Client: My target is a bacterial 8-oxo-dGTP diphosphatase.

Target sequence: MLEDCLEERFEFTGCKIALICDGQILTILRDDKEDIPWPNMWELPGGGREGNETPFECVAREIYEELSIQLSKADVIWSRLYPSMLDGNKKSVFLVGRLTQEQFESIIFGDEGQGYKLVSFEEFLTSDRVVPQLQERVRDYMEESL

Starting minibinder: NESRRRESEQALRLLRALVVLIRQFGEDLSEETLDRYLAQAREIAAGAGDWDEETKEKLPEVQRILDQAEDDVRRAQ

The two are predicted to dock like this:
């Protein structure tokens, strides 16, 4: 699964990534707009597939656009396919990766969203302000990786 | 009761997450964060006497994994 998400071109609509820096998860606060899903909630970086991208190419492009960080394949340590949060008949890719403190400090935040922060796993997994499907996907990673 | 079970399961879930973080990211964690996570994991485990019985039965396996993860991180340093 992980190698396929780094190297293979297959059908998926988008991707999200949990980037872990010194044990904390990098989150983004969604815009507070009534006409979007999960307004004003904390989520993870990522977005929709463009062209014929691999999942890695998709998430790397989104991370660069959103955070001005160049993600490498070696930074990605886990992946799984899920039903899309917007259309359950389609697939999306969820990834987990490493982020160094230096990378975090180098973030230049883009125009989409209200801001970003690192949160503990406890906060991420228990907060009612975090998108619940993303909480479940992080739990899946933790359960599989034990 | 259901409240006790829920609290016990939440504590175990947090303990498991800390163990994964130590094992998967141990060399990438700052010394301060590693020490804090180890202490927090040991504290959660020490409080397991109050857990419901079903959840408590899962503790020994997680503790063995935690011990191994700590040893692995120390050996790599």
């Amino acid at each position: 699964m992980l190698e396929d998400c780094l190297e293979e071109r297959f059908e998926f609509t988008g991707c999200k990534i949990a980037l872990i820096c010194d044990g904390q998860i990098l989150t983004i606060l969604r815009d507070d707009k009534e006409d979007i899903p999960w307004p004003n909630m904390w989520e993870l970086p990522g977005g929709g597939r463009e062209g014929n991208e691999t999942p890695f190419e998709c998430v790397a492009r989104e991370i660069y656009e959103e955070l001005s960080i160049q993600l490498s394949k070696a930074d990605v340590i886990w992946s799984r396919l899920y039903p899309s949060m917007l259309d359950g008949n389609k697939k999306s890719v969820f990834l987990v990766g490493r982020l160094t403190q230096e990378q975090f400090e180098s973030i230049i935040f883009g125009d989409e969203g209200q801001g970003y922060k690192l949160v503990s796993f406890e906060e991420f997994l228990t907060s009612d302000r975090v998108v619940p499907q993303l909480q479940e996907r992080v739990r899946d990673y933790m359960e599989e990786s034990l | 009761n259901e409240s006790r079970r829920r609290e016990s399961e939440q504590a175990l879930r947090l303990l498991r997450a800390l163990v994964v973080l130590i094992r998967q990211f141990g060399e990438d964690l700052s010394e301060e964060t590693l020490d804090r996570y180890l202490a927090q994991a040991r504290e959660i485990a020490a409080g397991a006497g109050d857990w419901d019985e079903e959840t408590k039965e899962k503790l020994p396996e997680v503790q063995r994994i935690l011990d191994q993860a700590e040893d692995d991180v120390r050996r790599a340093q």

Consultant: All structures and effects on binding here are computed predictions, not measurements.

Client: Describe the change in predicted affinity resulting from Q24D.

Consultant: Predicted affinity rises. Gln24, on the binder's first helix, only grazes the target. Asp24 rests against the target's Ile77, hydrogen-bonds to its Tyr141, and makes a backbone hydrogen bond to its Arg98. The shorter side chain seems to place an acceptor where the tyrosine hydroxyl can use it. Q24D joins the parent sequence.

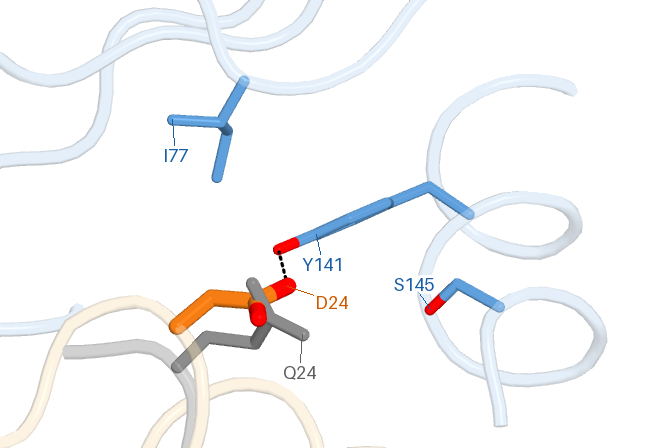
Q24D, with the old side chain gray, the new one orange, and target residues Ile77, Tyr141 and Ser145 blue. Only one of the repeated predictions is pictured each time, with dashes for its possible hydrogen bonds; some don't hold up in repeat predictions, and the text doesn't count them.

Client: Is R23I/D24S/D28I something I'd regret ordering, binding-wise?

Consultant: Probably; predicted binding gets much worse. On the first helix, Ser24 keeps the aspartate's hydrogen bonds but leaves target Ile77. Ile23 loses the hydrogen bonds to target Ser145, and Ile28 touches target Arg98 without the former salt bridge. Losing polar partners is a likely cost, though no single edit can be blamed.

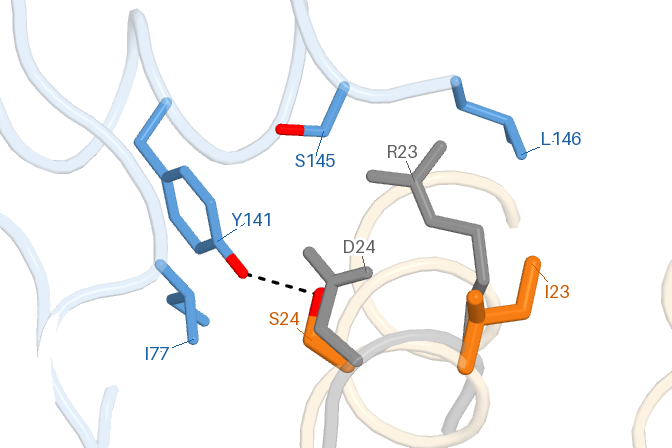
D24S and R23I near target Ile77, Tyr141, Ser145 and Leu146.

Client: Might the R16A/V20E/D24E candidate be expected to bind more poorly?

Consultant: Yes, far poorer binding is expected, and there is no reliable bound structure to inspect. In the parent sequence, Val20 sits among the target's Tyr141, Met142 and Leu146. A charge would plausibly suit that greasy patch badly, but the other two first-helix edits may contribute.

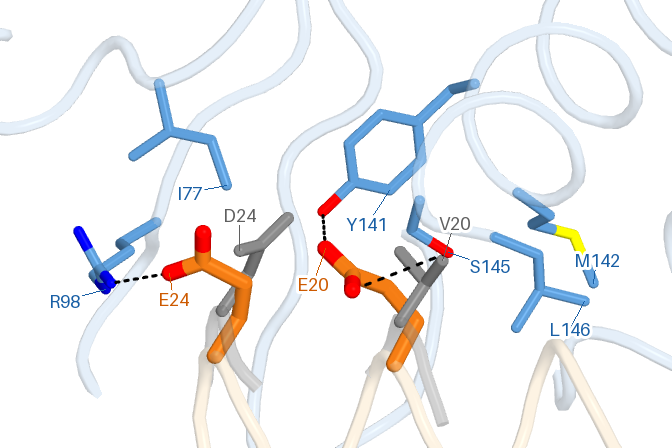
V20E and D24E near target Ile77, Arg98, Tyr141, Met142 and Leu146.

Client: How does predicted affinity respond to I65Q?

Consultant: It holds steady in the prediction. Ile65, on the binder's third helix, only brushes target Leu146. Glutamine makes fuller contact without evident benefit, so the parent sequence keeps isoleucine.

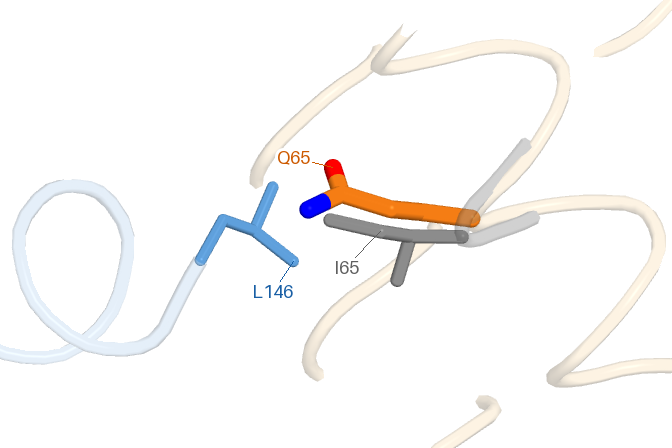
I65Q beside target Leu146.

Client: Would I regret ordering Y37F/Q40E/T55S?

Consultant: Not really; predicted binding is about unchanged. On the binder's second helix, Phe37 still lies against target Gly23, though it loses the tyrosine's hydrogen bond to that backbone and its contact with target Phe121. The binder's Glu40 and Ser55 make no lasting target contact. The hydroxyl looks dispensable in this combination, but none of these edits is kept.

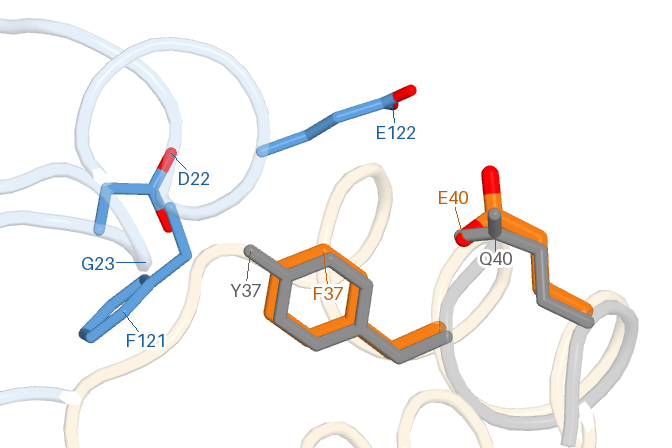
Y37F and Q40E near target Asp22, Gly23, Phe121 and Glu122.

Client: Might L14R bind more poorly?

Consultant: No; similar binding is expected. Leu14, on the binder's first helix, touches target Phe121, whereas arginine finds no steady partner. That contact apparently contributes little. The parent sequence stands.

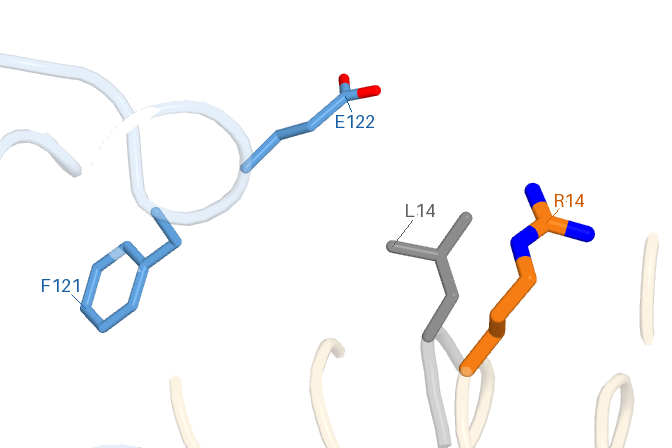
L14R near target Phe121 and Glu122.

Client: Describe what R16K does to predicted affinity.

Consultant: Predicted affinity rises. Both side chains reach from the first helix to target Leu146, and the binder's Val19 loses its contact with that leucine, so the contacts don't explain the gain. R16K is carried forward.

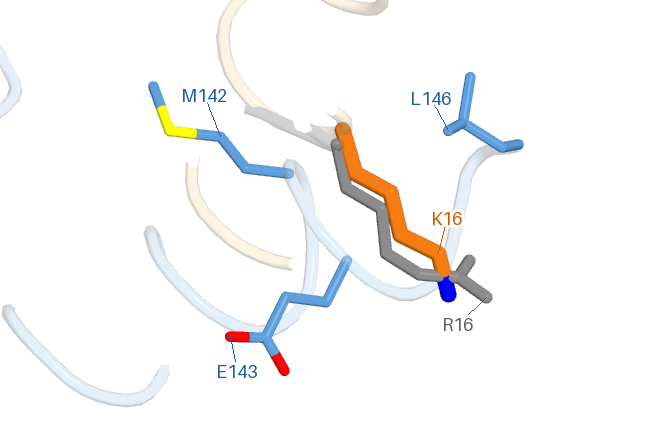
R16K near target Met142, Glu143 and Leu146.

Client: Is L29P an order I'd regret?

Consultant: Probably; modelled binding is much worse. Leu29, in the loop between the binder's first two helices, leans on target Asp22. With proline, the binder can't be placed reliably. Proline restricts the backbone and removes an amide hydrogen, so it may distort this loop.

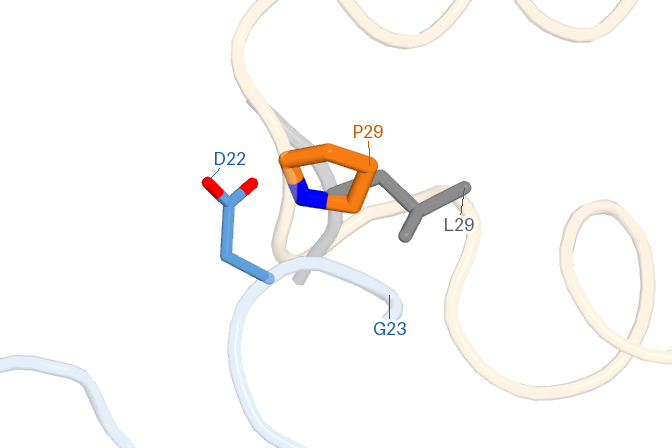
L29P near target Asp22 and Gly23.

Client: Should I expect poorer binding from T33Y?

Consultant: Yes, much poorer binding is predicted. Thr33, on the binder's second helix, hydrogen-bonds to target Asp22. Tyrosine still touches that aspartate but loses the bond, and first-helix contacts with the target's Phe121 and Ile20 disappear. The large ring may push the binder out of position.

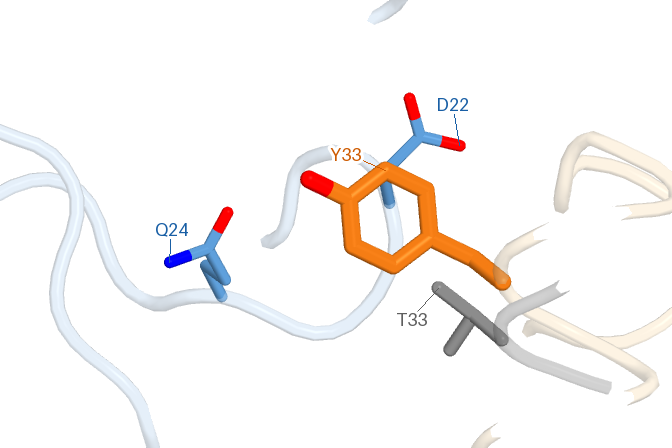
T33Y near target Asp22 and Gln24.

Client: What happens to predicted affinity with T33K?

Consultant: Predicted affinity falls. Lysine forms a salt bridge with target Asp22 and hydrogen-bonds to its backbone, yet the binder's Leu14 and Ala17 lose touch with target Phe121, and Ala17 with target Met142 too. Accommodating a long side chain may cost more elsewhere than the charge pair returns.

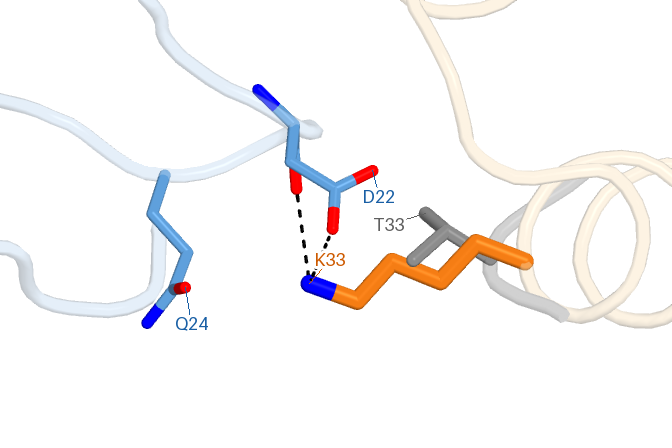
T33K near target Asp22 and Gln24.

Client: Would I be sorry to order R13K/L18W/V20W?

Consultant: Probably; computed binding is far worse, and no trustworthy arrangement emerges. In the parent sequence's first helix, Arg13 pairs with target Glu143, Leu18 touches target Phe121, and Val20 fills its hydrophobic patch. Two tryptophans could overcrowd this face, though the edits' effects can't be separated.

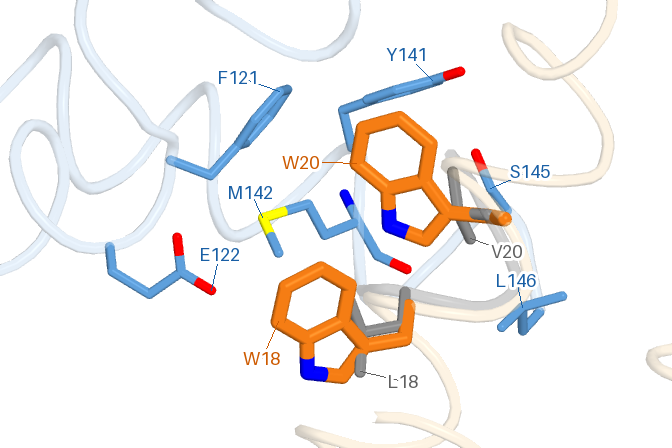
V20W and L18W near target Phe121, Tyr141, Met142 and Leu146.

Client: Might the R13K/L18M/T33R candidate bind more poorly?

Consultant: Yes, poorer binding is expected. The binder's Lys13 loses the salt bridge to target Glu143, and its Met18 leaves target Phe121. Arg33 gains a salt bridge to target Asp22, while other first-helix contacts with the target's Phe121 and Met142 drop away. That resembles T33K, although any of the three edits could contribute.

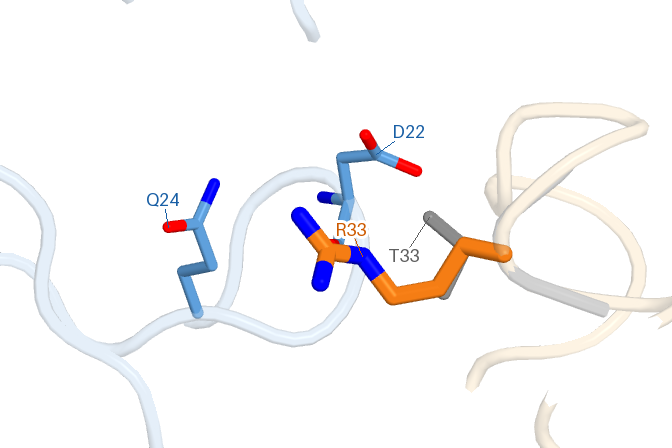
T33R near target Asp22 and Gln24.

Client: Describe the predicted effect of R23L on affinity.

Consultant: Predicted affinity falls sharply. The binder's Arg23 hydrogen-bonds to both the side chain and backbone of target Ser145, at the end of a helix. Leucine can do neither and merely skims target Leu146. This single edit suggests those bonds matter, and may help explain the earlier candidate containing R23I.

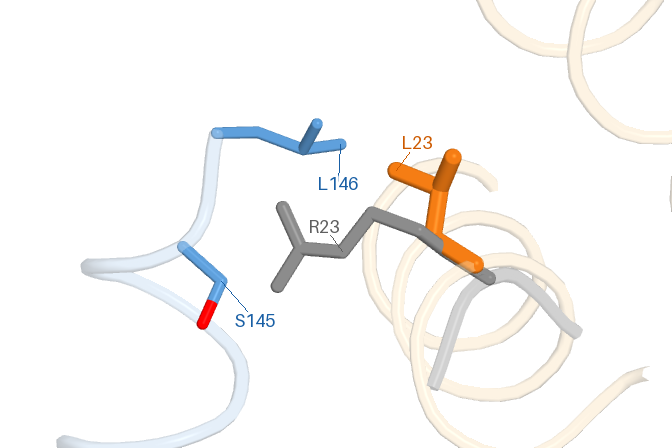
R23L near target Ser145 and Leu146.

Client: Is Y37Q something I'd regret, binding-wise?

Consultant: Probably; predicted binding gets much worse. Glutamine hardly reaches target Gly23, and binder positions 14, 17, 18 and 37 all lose contact with target Phe121. Since the candidate containing Phe37 holds steady, the important feature is probably a flat ring lying against the glycine.

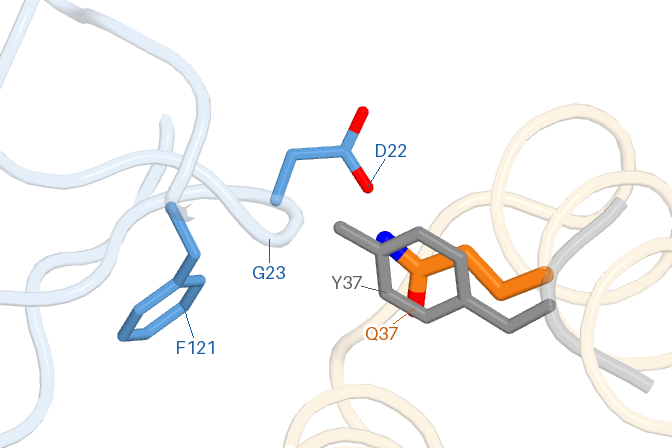
Y37Q near target Asp22, Gly23 and Phe121.

Client: Might I65M be expected to weaken binding?

Consultant: Yes, weaker binding is predicted. Methionine touches target Leu146, as isoleucine does in the current parent sequence. The binder's Leu21 loses contact with target Ile20, but the local contacts offer no clear explanation.

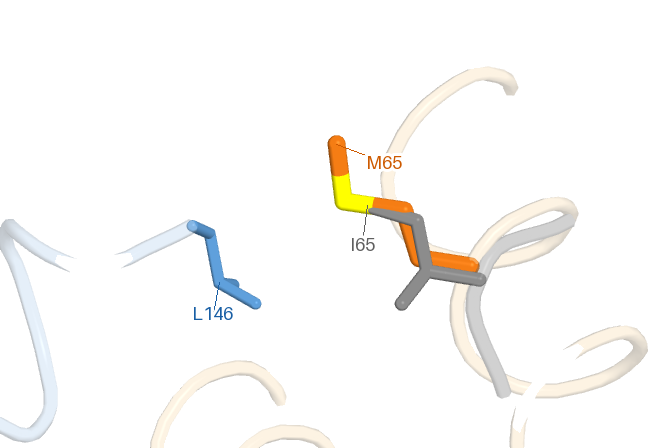
I65M beside target Leu146.

Client: How does predicted affinity change with R13L/A17I/R23K?

Consultant: Predicted affinity rises. On the binder's first helix, Leu13 trades the salt bridge with target Glu143 for contact with target Met142, and Lys16 takes over that bridge. Where Ala17 touches the target's Phe121 and Met142, Ile17 reaches its Phe121, Glu122 and Leu125. Lys23 preserves both hydrogen bonds to target Ser145. Better hydrophobic coverage with the polar links intact may explain the gain, but the credit belongs to the set. All three enter the parent sequence.

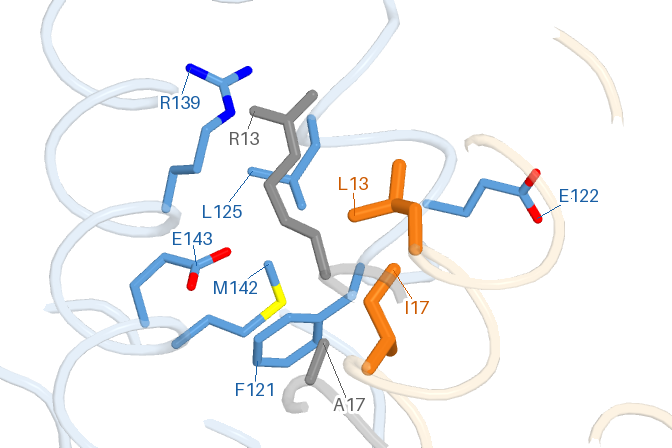
A17I and R13L near target Phe121, Glu122, Leu125, Met142 and Glu143.

Client: Would I regret ordering F25Y?

Consultant: Probably; predicted binding gets worse. Phe25, on the binder's first helix, nestles among the target's Ile20, Ile77, Arg98 and Tyr141. Tyrosine adds a hydrogen bond to the backbone of target Gly97 but leaves Tyr141. Satisfying the hydroxyl may shift the ring from a better seat.

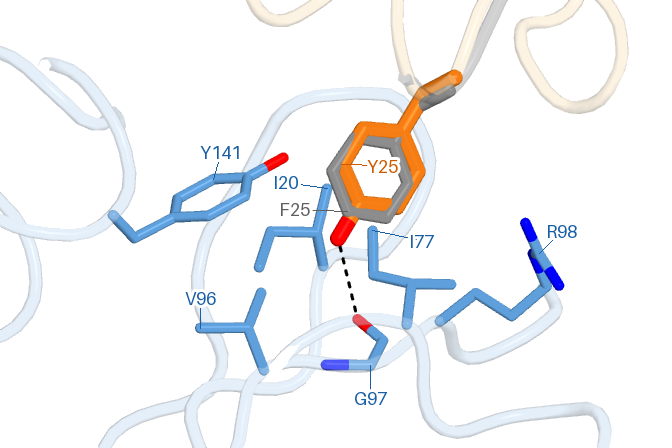
F25Y near target Ile20, Ile77, Gly97, Arg98 and Tyr141.

Client: Which design comes out best overall?

Consultant: The one carrying R13L/R16K/A17I/R23K/Q24D. It is predicted to bind far better than the starting design, with a confidently modelled interface.

Its sequence: NESRRRESEQALLLLKILVVLIKDFGEDLSEETLDRYLAQAREIAAGAGDWDEETKEKLPEVQRILDQAEDDVRRAQ

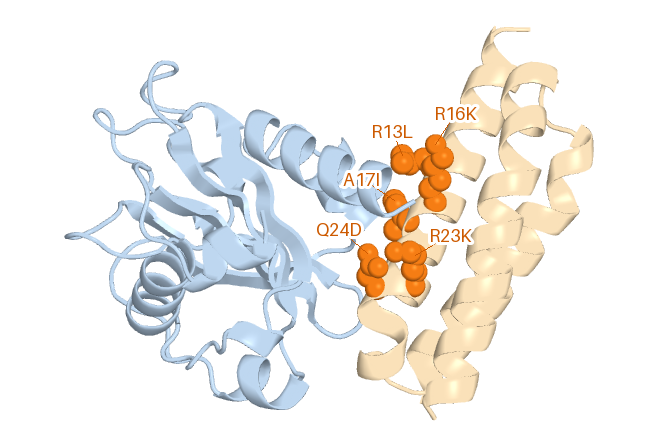
The final complex, with the target pale blue, the binder pale orange, and side chains that differ from the start as orange spheres.

Client: What does this target want from a binder?

Consultant: The predictions favor a first helix with a closely fitted hydrophobic face. Leu13, Ile17, Val20 and Leu21 cover the target's helical patch around Phe121, Leu125 and Met142, while the binder's Phe25 sits against the target's Ile20 and Ile77.

Around that face they favor specific polar partners: lysine at binder position 16 near target Glu143, lysine or arginine at 23 for target Ser145, and aspartate at 24 for target Tyr141. The best design also retains Asp28 opposite target Arg98. At the target's loop, the binder's small Ser30 and Thr33 hydrogen-bond to Asp22, and an aromatic ring at binder position 37 covers Gly23.

On the binder, the predictions disfavor a hydrophobic residue at 23, tyrosine at 25, proline at 29, long or bulky side chains at 33, glutamine at 37 and methionine at 65. Charge or bulk at 20 also looks risky, though that evidence comes only from combined edits. A new hydrogen bond or salt bridge is no guarantee of better predicted binding when the surrounding packing suffers.